Interviewer: This site on a bacterial RimI-like acetylase mixes oily side chains, charged groups and exposed backbone. How can a small helical binder satisfy them all?

The target sequence: MNHTFVIKRATMDDIDSIALLFDKYRLFYKQQSNLEQATFFIENRLRNNESVIFLAKERDNPSIELGFTQLYPSFSSVSMQKLWILNDLYVDEKARKCGVAKQLLKQAAHFARQSEAKSIILETVMDNIPAQRLYESIGYEKDKDVYHYYLDLTNPS

The starting binder: MTFEELLEELKEEFEEDLERNGPEQAEFFLMYLDDLADTEEEEERLDELYEYFEERIAERRAQ

Predicted complex (target, then binder):
Amino acid sequence: MNHTFVIKRATMDDIDSIALLFDKYRLFYKQQSNLEQATFFIENRLRNNESVIFLAKERDNPSIELGFTQLYPSFSSVSMQKLWILNDLYVDEKARKCGVAKQLLKQAAHFARQSEAKSIILETVMDNIPAQRLYESIGYEKDKDVYHYYLDLTNPS
Amino acid sequence: MTFEELLEELKEEFEEDLERNGPEQAEFFLMYLDDLADTEEEEERLDELYEYFEERIAERRAQ
């Protein structure tokens, strides 16, 4: 399953590759393509050490990018421990049937464990059943004991 | 849950989502689907389900 690709932690040298995947990811979520803004966003996250990105590439042709996941750092104040937010997971259509998404999730979990984090948390829409089952297959558990509140700051007043 | 239970859940949830929210939303069911397999037999079964979902989505878009 893993013999056709490798996963690496992204560096500043990988910005253009990640931005292309990120732009496709946003298209899947019904956003409009904006490669310039995608590049700027990814660059800022890496430059400011605001995220950790794992990038999957073809083993025999490392210029071909297959997918990525992005984690944002966070903390649990009560336990005084690190957390990671797994915010993005995307696998390109050309990489179907290779197990890339599962291996990206496993790599993220391995990294988070090595960083001595307490946990990884994520959000997924209720209708995305395959994603929910994928996360559960890795050991994620659905949290049903809290309300999540949002305050919209994009509108005046 | 067994793999057979997973397949049945995926199909039921897909059809409900397709009916309620339309083909564009139901495309999420194609995402990561093949990563749910642990064996070659399961891969084949999920491939069949993937093709079924694609056909159903295309049918709805043609309406």
């Amino acid at each position: 399953m893993n013999h056709t690709f490798v996963i690496k932690r992204a560096t500043m040298d990988d910005i253009d590759s990640i931005a292309l995947l990120f732009d496709k990811y946003r298209l899947f979520y019904k956003q409009q393509s904006n490669l310039e803004q995608a590049t700027f966003f990814i660059e800022n996250r890496l430059r400011n050490n605001e995220s950790v990105i794992f990038l999957a590439k073809e083993r025999d042709n490392p210029s071909i990018e297959l997918g990525f996941t992005q984690l944002y750092p966070s903390f649990s104040s009560v336990s005084m421990q690190k957390l990671w937010i797994l915010n993005d997971l995307y696998v390109d259509e050309k990489a179907r049937k290779c197990g890339v998404a599962k291996q990206l999730l496993k790599q993220a979990a391995h990294f988070a464990r090595q960083s001595e984090a307490k946990s990884i948390i994520l959000e997924t829409v209720m209708d995305n059943i395959p994603a929910q089952r994928l996360y559960e297959s890795i050991g994620y558990e659905k949290d049903k004991d809290v309300y999540h509140y949002y305050l919209d700051l994009t509108n005046p007043s | 849950m067994t793999f057979e239970e997973l397949l049945e859940e995926l199909k039921e949830e897909f059809e409900e989502d397709l009916e309620r929210n339309g083909p564009e939303q139901a495309e999420f069911f194609l995402m990561y689907l093949d990563d749910l397999a642990d064996t070659e037999e399961e891969e084949e079964r999920l491939d069949e389900l993937y093709e079924y979902f694609e056909e159903r989505i295309a049918e709805r878009r043609a309406q």

Designer: We can judge that change by change, comparing each design with the best so far. All structures and binding outcomes here are computed, not measured.

Interviewer: What does Glu24→Asp + Tyr32→Glu + Leu36→Tyr + Glu43→Tyr do to the binder?

Designer: Tyr32 sits among the target's Leu89, Ala101, Ala131 and Leu134, and Leu36 meets Pro130, Arg133 and Leu134. Glu24 grazes the target's Lys30, while Glu43 has no regular partner. The design ranks far worse, with no reliable placement on the target. Burying a charge in an oily pocket is a plausible cause, though the changes are inseparable.

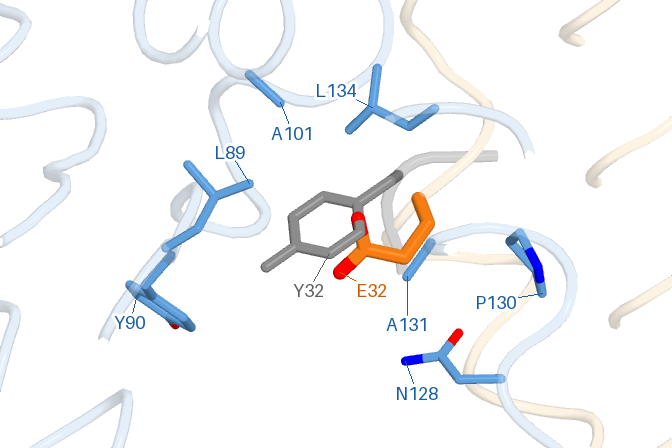
Tyr32→Glu near the target's Leu89, Ala101 and Leu134, with the old side chain gray, the new orange and target residues blue. These views use one predicted model apiece and draw its polar contacts as dashes; the description keeps to bonds found in a majority of the models.

Interviewer: And Leu6→Ala + Asp17→His + Phe28→Ile + Leu33→Ile?

Designer: The original residues touch the target's Arg133, Asp127, Phe28/Tyr29/Asn128 patch and Pro130, respectively. Binding is predicted to weaken. The binder's Ile28 loses Tyr29 and Ile33 leaves Pro130, so poorer packing may contribute.

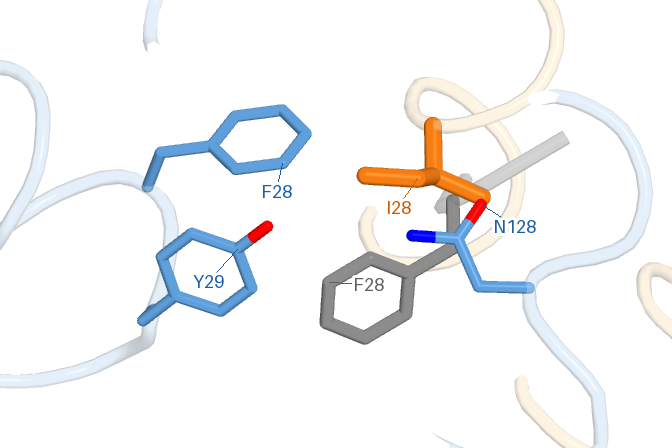
Phe28→Ile beside the target's Phe28, Tyr29 and Asn128.

Interviewer: What about Phe28→Tyr + Met31→Arg + Tyr50→Asp?

Designer: The binder's Phe28 and Met31 both lean on the target's Phe28, and Tyr50 on its Arg96. This ranks worse. Arg31 and Asp50 form salt bridges with the target's Glu93 and Arg96, but Tyr28 loses Tyr29 and Asn128. Exposed charge pairs may not repay lost packing.

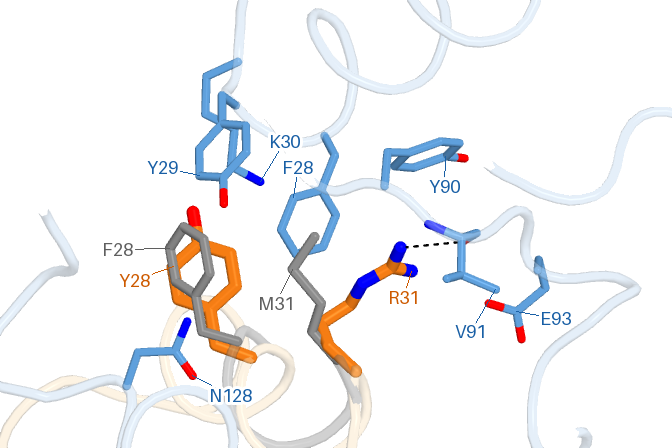
Phe28→Tyr + Met31→Arg near the target's Phe28, Tyr29 and Glu93.

Interviewer: How does Leu6→Tyr fare alone?

Designer: Leu6, in the first helix, rests against the target's Arg133. The change is predicted to impair binding. Tyrosine keeps that contact, but others along the helix shift, perhaps to accommodate the ring.

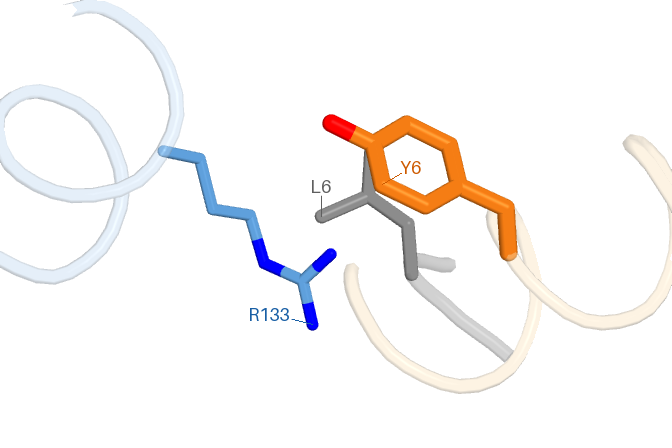
Leu6→Tyr beside the target's Arg133.

Interviewer: And Asp17→Thr?

Designer: Asp17 lies against the target's Asp127, acid beside acid. The design is predicted to bind more tightly and becomes the best so far. Threonine keeps the contact, probably relieving repulsion. Histidine also removed the charge, but its companion changes obscured its effect.

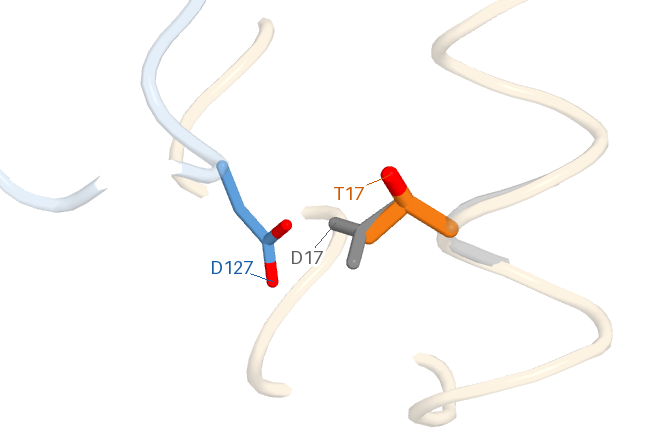
Asp17→Thr beside the target's Asp127.

Interviewer: With Thr17 in place, what does Glu13→Ala + Gln25→Arg + Tyr32→Phe do?

Designer: Glu13 touches the target's Ile129, Gln25 hydrogen-bonds to its Asp127, and Tyr32 bonds to its Leu89 backbone in the pocket. The combination ranks better and carries forward. Ala13 still meets Ile129, Arg25 forms a salt bridge with Asp127, and Phe32 keeps the oily contacts. The tyrosine hydroxyl looks dispensable, though the credit cannot be divided.

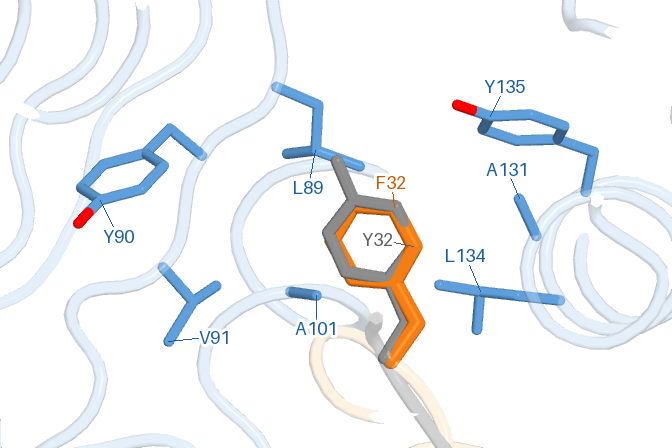
Tyr32→Phe among the target's Leu89, Ala101, Ala131 and Leu134.

Interviewer: What happens with Leu33→Ala?

Designer: Leu33 now only brushes the target's Pro130. The design ranks far worse. Ala33 contacts the target's Lys97, and the binder's Leu36 loses Pro130. The contacts hardly explain so large an effect; leucine may brace the binder's own helices.

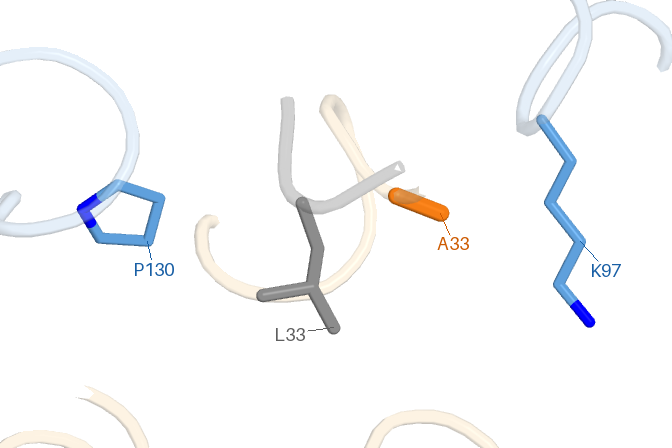
Leu33→Ala with the target's Lys97 and Pro130.

Interviewer: And Glu24→Asp + Phe28→Gln?

Designer: Glu24 touches the target's Lys30, and the binder's Phe28 touches the target's Phe28, Tyr29 and Val125. The pair is predicted to boost binding, so both stay. Asp24 adds a salt bridge to Lys30, while Gln28 still lies against both rings. The position evidently needs no ring of its own, although either change could drive the gain.

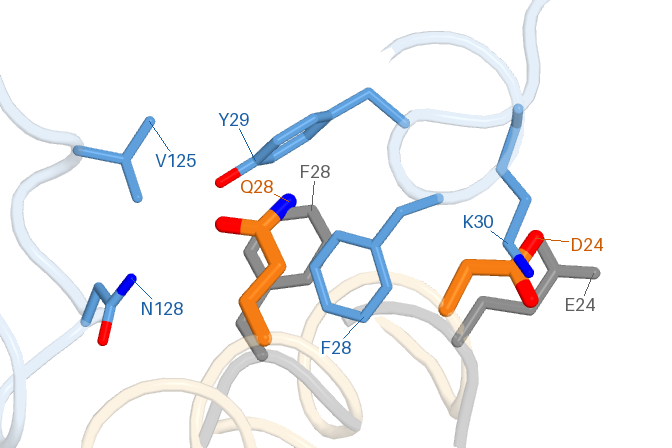
Phe28→Gln + Glu24→Asp near the target's Phe28, Tyr29 and Lys30.

Interviewer: What comes of Phe29→Asn + Phe32→Met + Asp34→Met + Glu54→Phe?

Designer: Phe29 covers the target's Asp127 and Pro130, and Phe32 fills the pocket. Asp34 touches the target's Lys97, and Glu54 sits near its similarly charged Glu93. This ranks better, making it the best design so far. Asn29 hydrogen-bonds to Asp127's side chain and backbone, and Met32 trades Ala101 for the target's Tyr135. Met34 stays against Lys97, while Phe54 has no lasting partner. Better polar pairing, a flexible pocket filler and reduced repulsion could each help.

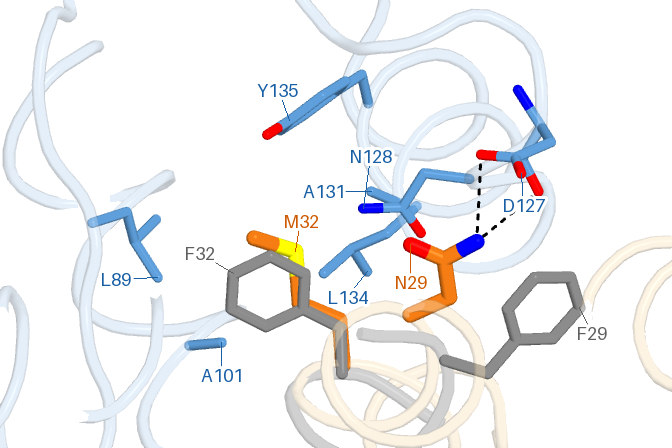
Phe32→Met + Phe29→Asn near the target's Leu89, Asp127, Asn128 and Tyr135.

Interviewer: How about Arg25→Tyr + Met34→Ala?

Designer: Arg25 pairs with the target's Asp127, and Met34 lies along its Lys97. The design is predicted to bind much more weakly. Ala34 retains its contact, but Tyr25 disengages. That suggests the lost salt bridge matters, without clearing the alanine.

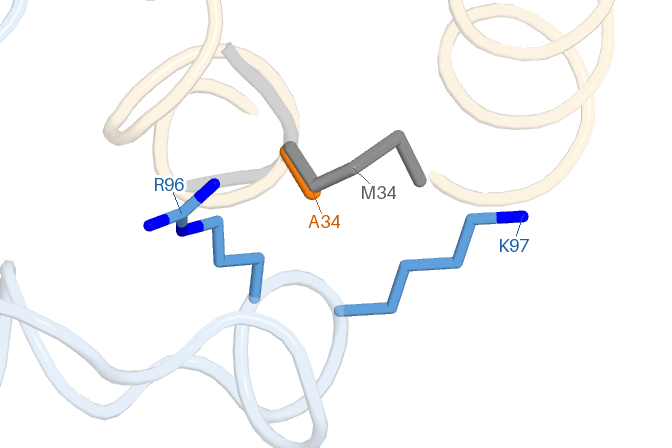
Met34→Ala near the target's Arg96 and Lys97.

Interviewer: And Arg25→Gly + Asp35→Phe + Asp38→Ser + Tyr50→Met?

Designer: Arg25 holds the target's Asp127, and Asp35 hydrogen-bonds to the backbone of its Ala101 and Lys102. Asp38 pairs with that lysine, and Tyr50 touches the target's Lys97. This ranks far worse. Gly25 and Met50 lose their partners, Phe35 loses the Ala101 bond, and Ser38 swaps a salt bridge for a hydrogen bond. Any of these losses could contribute.

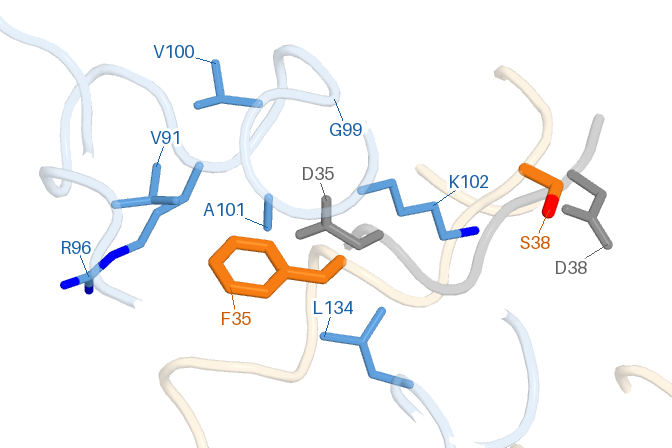
Asp35→Phe + Asp38→Ser near the target's Val91, Ala101 and Lys102.

Interviewer: What does Glu9→Ala do?

Designer: Glu9 touches the target's Ile129 and forms a salt bridge with its Arg133. The change is predicted to diminish binding. Alanine reaches neither, so both length and charge probably count.

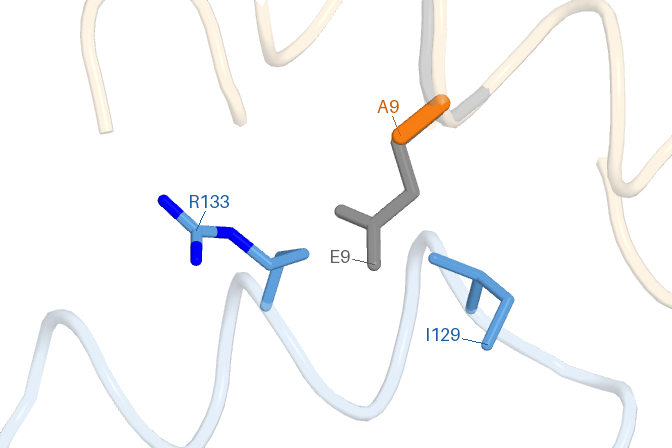
Glu9→Ala near the target's Ile129 and Arg133.

Interviewer: And Leu33→Val?

Designer: In the best design so far, Leu33 rests on the target's Pro130. Valine ranks worse despite keeping that contact. Taken with alanine and isoleucine, this suggests that leucine's size and shape support the binder's helix packing.

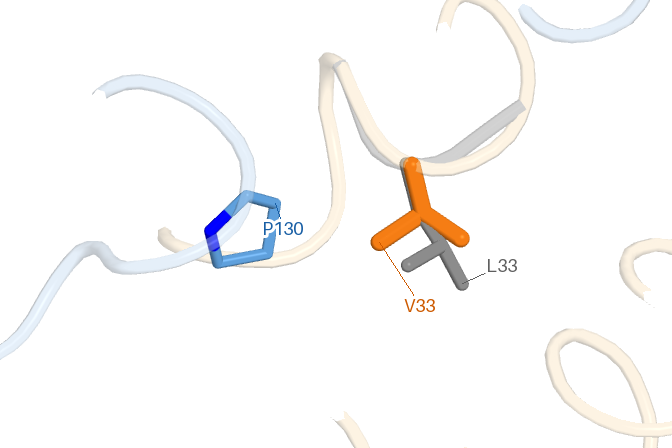
Leu33→Val beside the target's Pro130.

Interviewer: What about Asp35→Phe by itself?

Designer: Asp35 sits at the start of a target helix, bonding to the Ala101 and Lys102 backbone. Predicted binding is far weaker. The ring reaches the target's Val91 and Arg96, but those bonds vanish. A helix's first turn exposes NH groups that suit a carboxylate, and oily contact apparently cannot substitute.

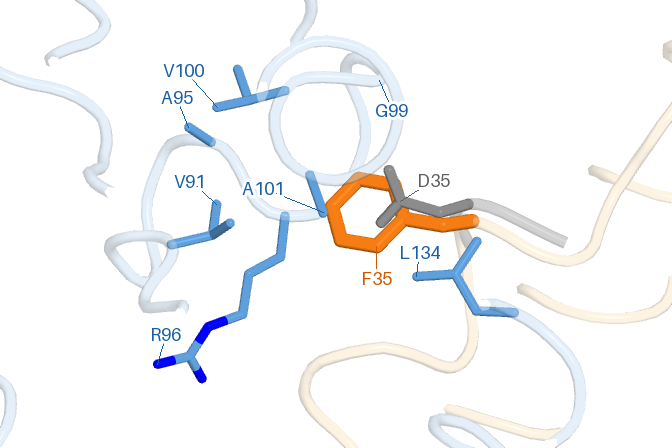
Asp35→Phe near the target's Val91, Arg96, Gly99 and Ala101.

Interviewer: How does Leu6→Tyr + Met31→Ala + Asp47→Asn fare?

Designer: Leu6 meets the target's Arg133, Met31 spans its Phe28, Tyr90, Val91 and Arg96, and Asp47 pairs with its Lys97. The design ranks far worse. Tyr6 keeps Arg133, Ala31 loses Tyr90 and Val91, and Asn47 manages only a hydrogen bond. Tyr6 was already unfavorable alone, and the other losses probably add to that.

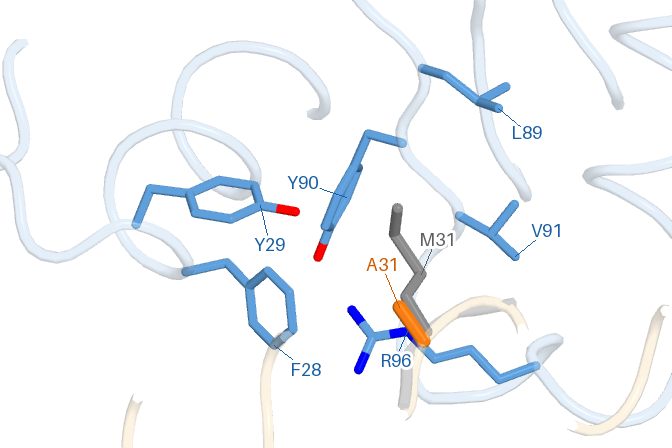
Met31→Ala near the target's Phe28, Tyr90, Val91 and Arg96.

Interviewer: And Met1→Trp?

Designer: Met1, at the binder's tip, skims the target's Arg133. The ranking is essentially unchanged, and methionine stays. Tryptophan makes equally little contact, so this position seems peripheral.

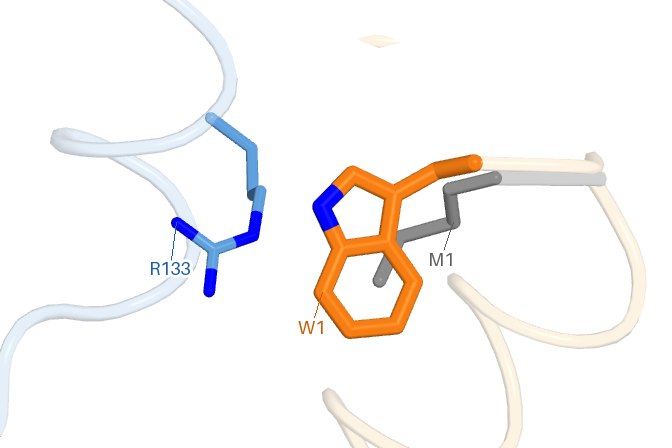
Met1→Trp near the target's Arg133.

Interviewer: Which design is best overall?

Designer: The one combining Glu13→Ala + Asp17→Thr + Glu24→Asp + Gln25→Arg + Phe28→Gln + Phe29→Asn + Tyr32→Met + Asp34→Met + Glu54→Phe. It ranks far better than the start, with a confidently modeled interface.

Its sequence: MTFEELLEELKEAFEETLERNGPDRAEQNLMMLMDLADTEEEEERLDELYEYFFERIAERRAQ

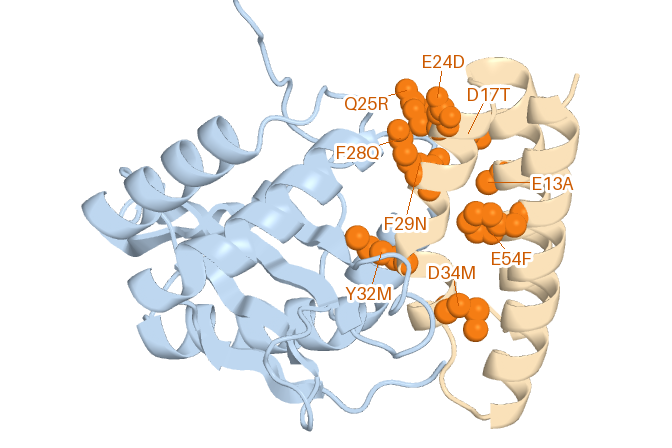
The final complex, with the target pale blue, the binder pale orange and side chains that differ from the start as orange spheres.

Interviewer: So what does this target want from a binder?

Designer: The predictions favor an interface centered on the second helix. There, Asp35 caps the target helix at Ala101 and Lys102, and a nonpolar Met32 fills the pocket by Leu89 and Leu134. Met31, Leu33 and Leu36 supply the surrounding packing, while Gln28 lies against the target's Phe28 and Tyr29.

Around the target's Asp127, they favor hydrogen-bond donors and positive charge: Thr17, Asn21, Arg25 and Asn29. The binder's acids Glu9, Asp24, Asp38 and Asp47 pair with the target's Arg133, Lys30, Lys102 and Lys97, respectively.

The clearest things to avoid, judging from single changes, are an acid at binder position 17, phenylalanine at 35, smaller side chains at 33, alanine at 9 and tyrosine at 6. Charge at 32, loss of Arg25 and trimming Met31 also look unfavorable, though that evidence comes only from combined changes.